# Designing a minibinder against an RNA 2',3'-cyclic phosphodiesterase

The target is the RNA 2',3'-cyclic phosphodiesterase of *Oceanisphaera avium*.

Target sequence: MGLSCDYSRLFLAFPATELSESLSLLQDQLALPGRRVPVHQFHLTLRFLGALTPTQFDSLHRQLSGVRLAKFHLRLDNLGYFPKAQVAWLGPTRVPTALSTLYQELLLRCASLRLAKPHKAYRPHVSVYRNTPAPPRITISPLAFSPPYLALYNSTASEQGVHYEELARWPLVKS

Starting binder: MSRRKTREERREERMARAMGLKSVAAYRRDKRERERNGPTPAMRRYQREMFRLIEKYFGDFYRRRR

A model of the two together, with the target as the first chain:
């Protein structure tokens, strides 16, 4: 009879599965006591959305489908940690202009859909461990990241852990 | 005691709105009913409309078997 998801935890992100081998090696090197992010779940979040009405979902999809999304290249060169979230991550020292521009454009479009503005400044990152103490300082070989598309995901919990269901994608194109 | 809205209460407000329910209280009643008896009419309407939009835009992708 159709889907059982409540679609309450929607988010826009760039899949980082192209980096799975390198990120798994970093996880092995770190050997932290927390939870390793599974290799199929690596991603760089653009924006958490939460629950959307069907009208908001339809409008967001049309807006993103009508805009050419610029390709960017990101250098993941900083091993960081969010102490309140207990998340260790890899992120860029410098955010590419195309990514920051896309984030700002999305802020405007989400505001037009009456979605609340995010409280904190945008900090792009790829989580590698959750529920972990701070990682040791180590030398990181920078990883090049150039995702081919932006995706919309819904996050659900199951007996097998957290699952991300891809609901939509939009290609990133050369400007 | 005065209460501040929690992150969970804000999530419930957003979900109530998405389901077309008038309040967080209505959402909480709906959730209790779903826990007892499976999806409610409100949840089924929401799921159908979301599924219709997903299928309209991405039908073959969403229908894939695991």
């Amino acid at each position: 009879m159709g889907l059982s998801c409540d679609y309450s935890r929607l988010f826009l992100a760039f899949p980082a599965t192209e980096l799975s081998e390198s990120l798994s090696l970093l996880q092995d090197q770190l050997a932290l006591p927390g939870r390793r992010v599974p290799v199929h779940q690596f991603h760089l979040t653009l924006r958490f959305l939460g629950a959307l009405t069907p009208t908001q979902f339809d409008s967001l999809h049309r807006q993103l489908s009508g805009v050419r999304l610029a390709k960017f290249h990101l250098r993941l060169d900083n091993l960081g940690y969010f102490p309140k979230a207990q998340v260790a991550w890899l992120g860029p020292t410098r955010v590419p202009t195309a990514l920051s521009t896309l984030y700002q454009e999305l802020l405007l479009r989400c505001a037009s859909l009456r979605l609340a503005k995010p409280h904190k400044a945008y900090r792009p990152h790829v989580s590698v461990y959750r529920n972990t103490p701070a990682p040791p300082r180590i030398t990181i070989s920078p990883l090049a990241f150039s995702p081919p598309y932006l995706a919309l995901y819904n996050s659900t919990a199951s007996e097998q852990g957290v699952h991300y269901e891809e609901l939509a994608r939009w290609p990133l194109v050369k400007s | 005691m005065s209460r501040r809205k929690t992150r969970e209460e804000r999530r419930e407000e957003r979900m109530a709105r998405a389901m077309g329910l008038k309040s967080v209280a209505a959402y909480r009643r709906d959730k209790r009913e779903r826990e007892r008896n499976g999806p409610t009419p409100a949840m089924r309407r929401y799921q159908r409309e979301m599924f219709r939009l997903i299928e309209k835009y991405f039908g073959d992708f969403y229908r894939r078997r695991r």

All structures and effects on binding described here are computed predictions, and none is a measurement.

## Helix 1 and the face of helix 3

The first variant carries R14L in helix 1 of the binder, where Arg14 only grazes the target's Gly50 and Ala51. Taken alone, it is predicted to bind about as tightly as the baseline, which is the starting design. Leu14 brushes the same residues and target Leu49, so it probably buries too little surface to matter. The baseline keeps Arg14.

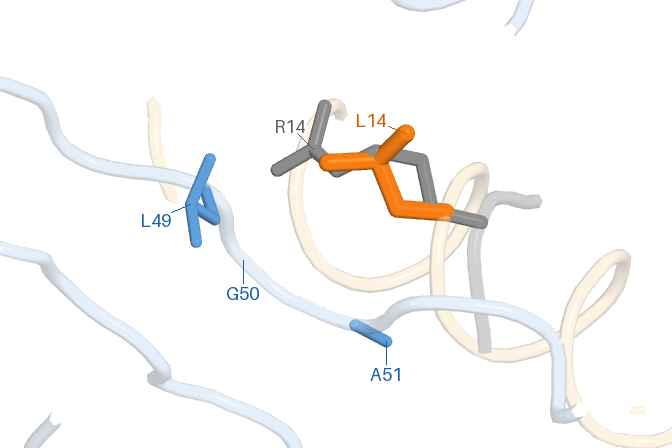
R14L beside target Leu49, Gly50 and Ala51, with the old side chain in gray, the new one in orange and target residues in blue. Here and below, any dashes link polar atoms that lie close in one sampled model; the text goes by what most predictions agree on, which may be fewer bonds.

L53Y changes a leucine in helix 3 that rests against the target's Pro54, Phe57 and Asp58. Predicted binding strength is far lower than for the baseline. Tyr53 touches the same residues, so its contacts alone do not explain the drop. A large, rigid ring may fit this site less comfortably than a branched aliphatic side chain. Leu53 stays.

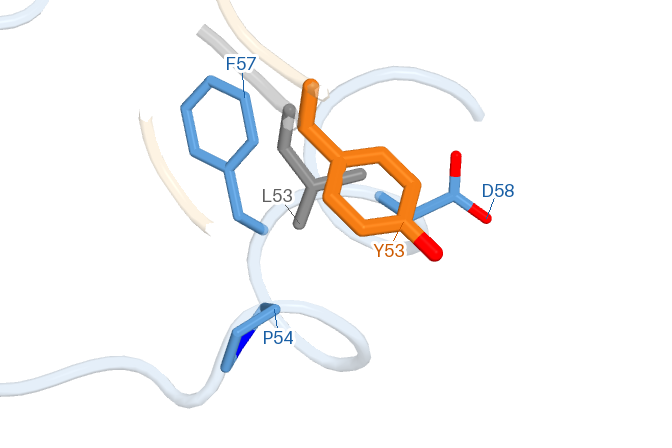
L53Y with target Pro54, Phe57 and Asp58.

Farther along helix 3, F61N replaces a ring that lies on the target's Glu166 and Leu167. The expected effect is that binding gets neither stronger nor weaker. Asn61 makes no lasting contact with the target, which suggests that the ring contributes little despite touching it. The substitution is not adopted.

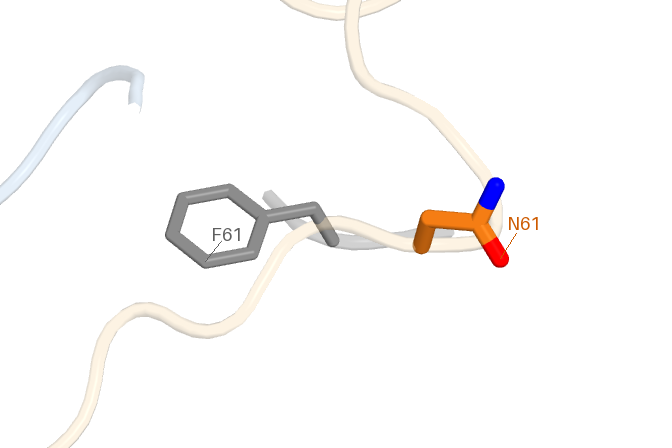
F61N, with the old binder laid onto the new pose and no target residue near enough to draw.

The next variant combines E49D with L53Y. Binder Glu49 leans on the target's Pro54, and Leu53 on Pro54, Phe57 and Asp58. As modelled, this variant may well bind far less tightly than the baseline. Both new side chains keep those partners, while binder Gln47 loses its hydrogen bond to the backbone of target Leu3. L53Y fares very poorly alone, so it could account for the result, and we learn little about Asp49. Neither is kept.

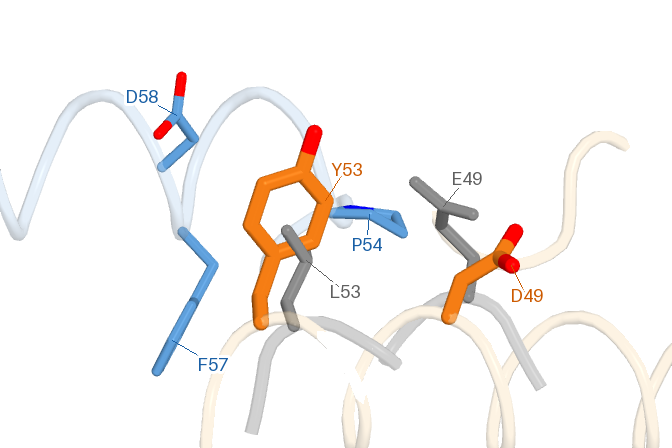
E49D and L53Y with target Pro54, Phe57 and Asp58.

Back in helix 1, M15K replaces a methionine touching the target's Asp6 and Ser8. Computed binding strength seems level with the baseline. Lys15 holds on to Ser8 but not Asp6, and binder Arg14 now reaches target Ala116. A long, flexible side chain can apparently stand in for methionine here, even with a charged tip. The baseline is unchanged.

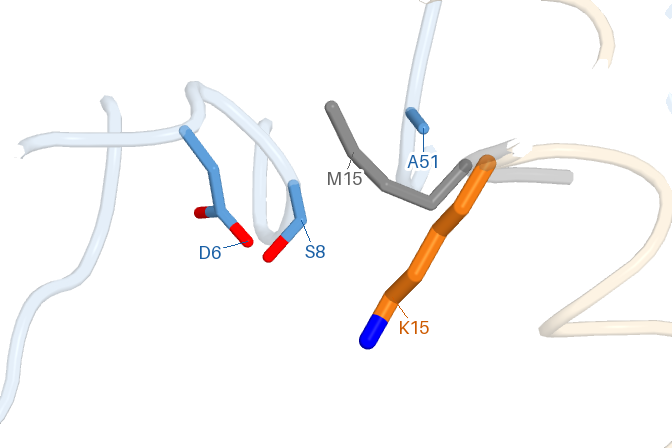
M15K with target Asp6, Ser8 and Ala51.

L53F and Y57V come together. Binder Leu53 covers the target's Pro54, Phe57 and Asp58, while binder Tyr57 lies against target Asp58 and His61 and hydrogen bonds to Asp58. The predicted effect is much weaker binding. The complex cannot be modelled with confidence, so there are no reliable new contacts to read. A ring at 53 may again fit badly, and valine lacks tyrosine's reach and hydroxyl, but these effects cannot be separated. Both are dropped.

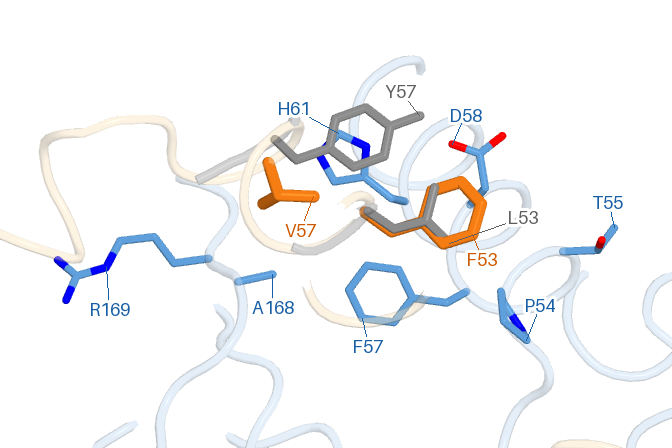
L53F and Y57V with target residues including Pro54, Phe57, Asp58 and His61.

## Around the target's N-terminal segment

P39K alters a binder loop, where Pro39 has no persistent contact with the target. Taken alone, this variant is predicted to bind more tightly than the baseline. Lys39 forms a hydrogen bond to the backbone of target Leu3. Elsewhere, binder Arg14, Arg17 and Gln47 settle against target Ala116, Thr53 and Cys5, respectively, while binder Leu53 leaves target Asp58. Lysine offers reach and a hydrogen bond donor that proline lacks, though a change in the loop's shape could also contribute. This variant becomes the baseline.

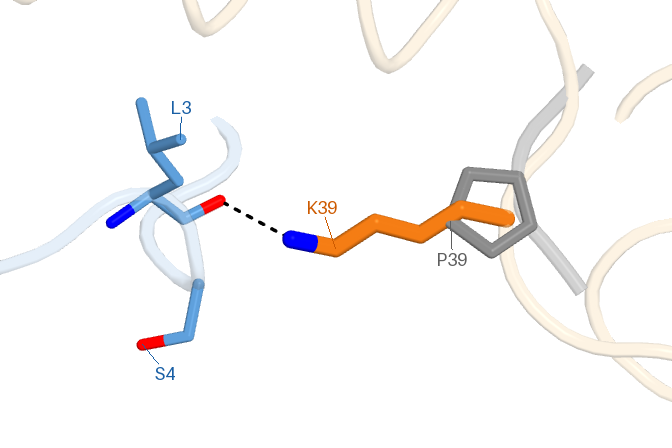
P39K with target Leu3 and Ser4.

M50Q falls in the middle of helix 3, where Met50 nestles among the target's Tyr7, Pro54 and Phe57. Binding strength is predicted to be far lower than for the baseline, and no dependable binding arrangement emerges. Glutamine is about as long as methionine, so polarity is the likelier problem: an amide buried among these rings would give up its hydrogen bonds to water with little in return. Met50 stays.

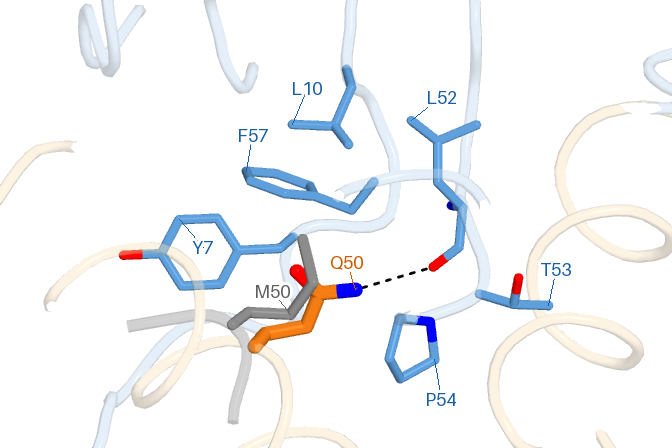
M50Q with surrounding target residues, including Tyr7, Pro54 and Phe57.

M15R revisits binder Met15, which in the current baseline touches the target's Ser8 and Ala51. The expected effect is that binding gets stronger. Arg15 keeps both partners but sits near the like charge of target Arg9, and binder Arg14 loses target Ala116. These contacts do not explain the gain. Nor is positive charge an obvious answer, since lysine made no difference on the earlier baseline. M15R joins P39K in the baseline.

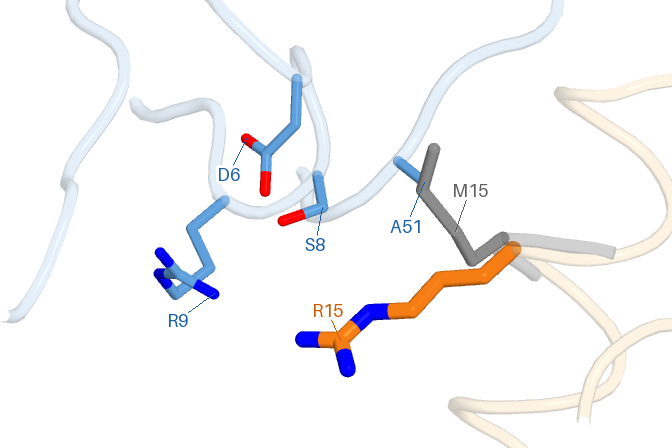
M15R with target Asp6, Ser8, Arg9 and Ala51.

## The two ends of the interface

F58P and F61Y change a pair of rings in helix 3. In this baseline, binder Phe58 sits against the target's His61, Ala168 and Trp170, and binder Phe61 against target Arg169. As modelled, the variant may well bind far less tightly than the baseline. Neither new residue keeps a stable contact, and the binder shifts on the target. A new salt bridge from binder Lys56 to target Asp58 does not appear to compensate. Proline is the stronger suspect, as it removes a ring and tends to break helices, whereas position 61 tolerated asparagine. The pair does not prove this, and neither substitution is kept.

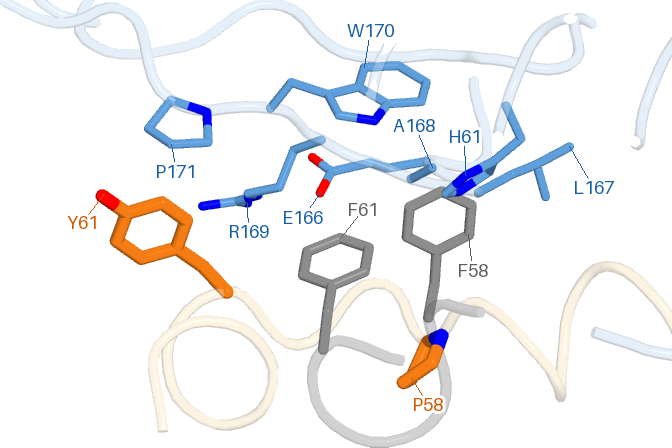
F58P and F61Y with target residues including His61, Ala168, Arg169 and Trp170.

In helix 1, R10K is paired with R15G. Binder Arg10 has no regular partner on the target, while Arg15 touches target Ser8 and Ala51, close to Arg9. Predicted binding strength is lower than for the baseline. Lys10 likewise stays clear of the target, and Gly15 only skims Ala51. Glycine removes the packing at 15 and may loosen the helix, although a share for R10K cannot be excluded. Both arginines remain.

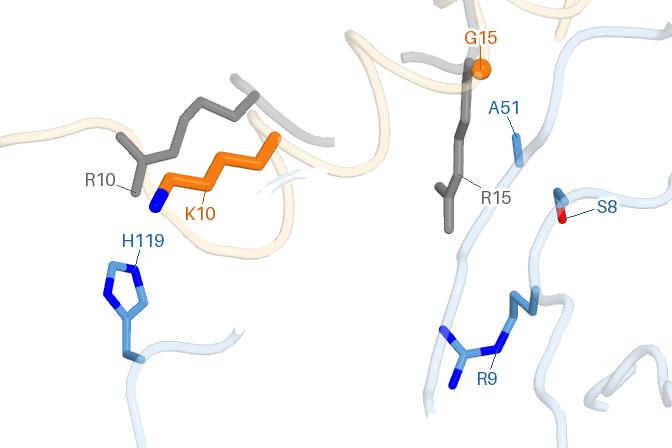
R10K and R15G with target Ser8, Arg9, Ala51 and His119.

E49A and R65L each remove a charge from helix 3. Binder Glu49 rests on the target's Pro54, and binder Arg65 lies near the like charge of target Arg169. The predicted effect of the pair is stronger binding. Ala49 still touches Pro54, and Leu65 just brushes Arg169. Binder Arg14 regains target Ala116, and binder Leu53 regains target Asp58. Alanine favors helices and suits a nonpolar neighbor, while leucine may relieve a repulsion, but neither can be credited alone. Both enter the baseline.

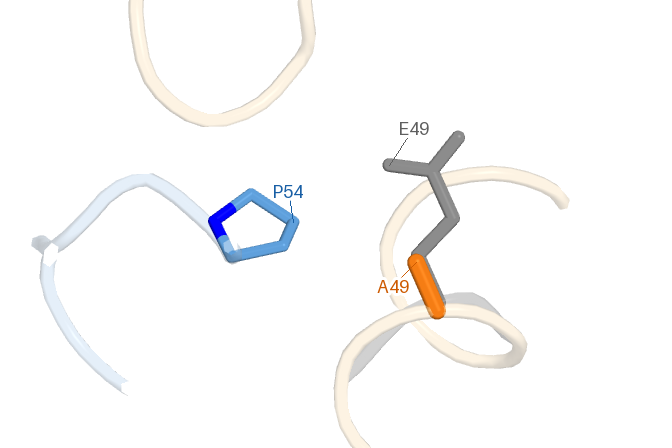
E49A with target Pro54.

## Positions along the contact helices

F58D replaces the binder ring that lies against the target's His61, Ala168 and Trp170. Taken alone, this variant is expected to bind far less tightly than the baseline. Asp58 of the binder finds no stable partner, and binder Tyr62 loses its hydrogen bond to target Glu166. A short, charged side chain probably cannot cover this largely nonpolar patch, a reading that also fits the proline variant. Phe58 stays.

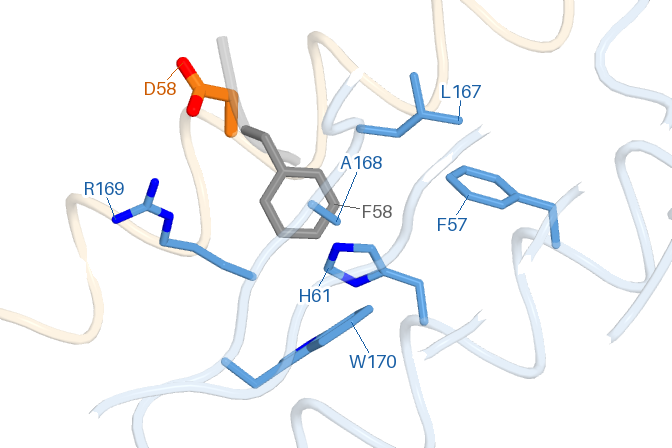
F58D with target residues including His61, Ala168 and Trp170.

A18E enlarges a helix 1 residue that lightly touches the target's stretch from Ala51 to Pro54. Computed binding strength seems far lower than for the baseline. Glu18 presses on target Thr53 and Pro54 and hydrogen bonds to Thr55, but binder Arg14 loses target Ala116 and binder Arg15 loses target Ser8. The larger, charged side chain may nudge helix 1 out of place, costing more than the added contacts return. Ala18 is retained.

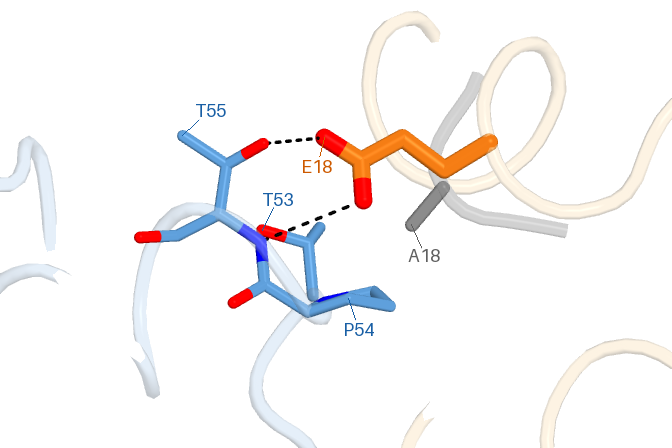
A18E with target Thr53, Pro54 and Thr55, the old binder laid onto the new pose.

F51L shrinks a helix 3 side chain that rests on the target's Leu3. The predicted effect is weaker binding. Leu51 touches target Tyr7 instead, and the hydrogen bond from binder Tyr62 to target Glu166 disappears. Leucine is still hydrophobic, so the ring's size and shape probably matter for reaching Leu3. The baseline keeps Phe51.

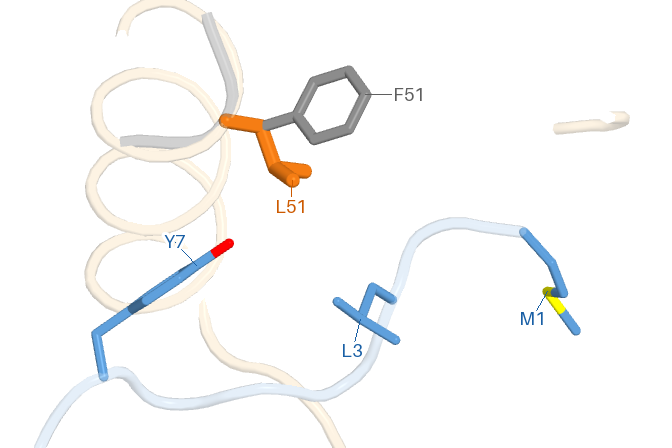
F51L with target Met1, Leu3 and Tyr7.

## The interface as a whole

The best design carries M15R, P39K, E49A and R65L. It is predicted to bind far better than the starting design, with a confidently modelled interface.

Final binder: MSRRKTREERREERRARAMGLKSVAAYRRDKRERERNGKTPAMRRYQRAMFRLIEKYFGDFYRRLR

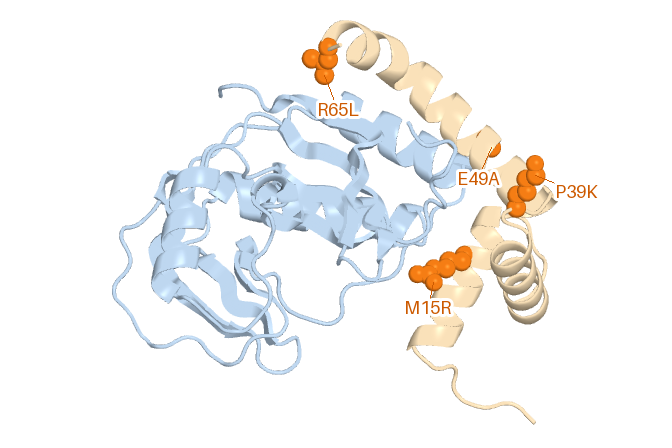
The final complex, with the target in pale blue, the binder in pale orange and side chains that differ from the start as orange spheres.

The predictions favor a binder that lays a nonpolar helix face across the target's Tyr7, Pro54 and Phe57, with methionine at 50 and leucine at 53. On either side, they favor phenylalanine at 51 against target Leu3, and at 58 against target His61, Ala168 and Trp170. Binder Ile54 adds packing, and Tyr46, Gln47, Tyr57 and Tyr62 supply hydrogen bonds, although none of these was changed alone. Position 61 appears more forgiving, as does 14.

At the edges, the predictions favor arginine at 15, a small residue at 18, and Ala49 together with Leu65. They also favor lysine at 39, though its hydrogen bond does not appear in the final model. They argue against a polar side chain at 50, a bulky ring at 53, a smaller side chain at 51, aspartate or probably proline at 58, glutamate at 18 and probably glycine at 15.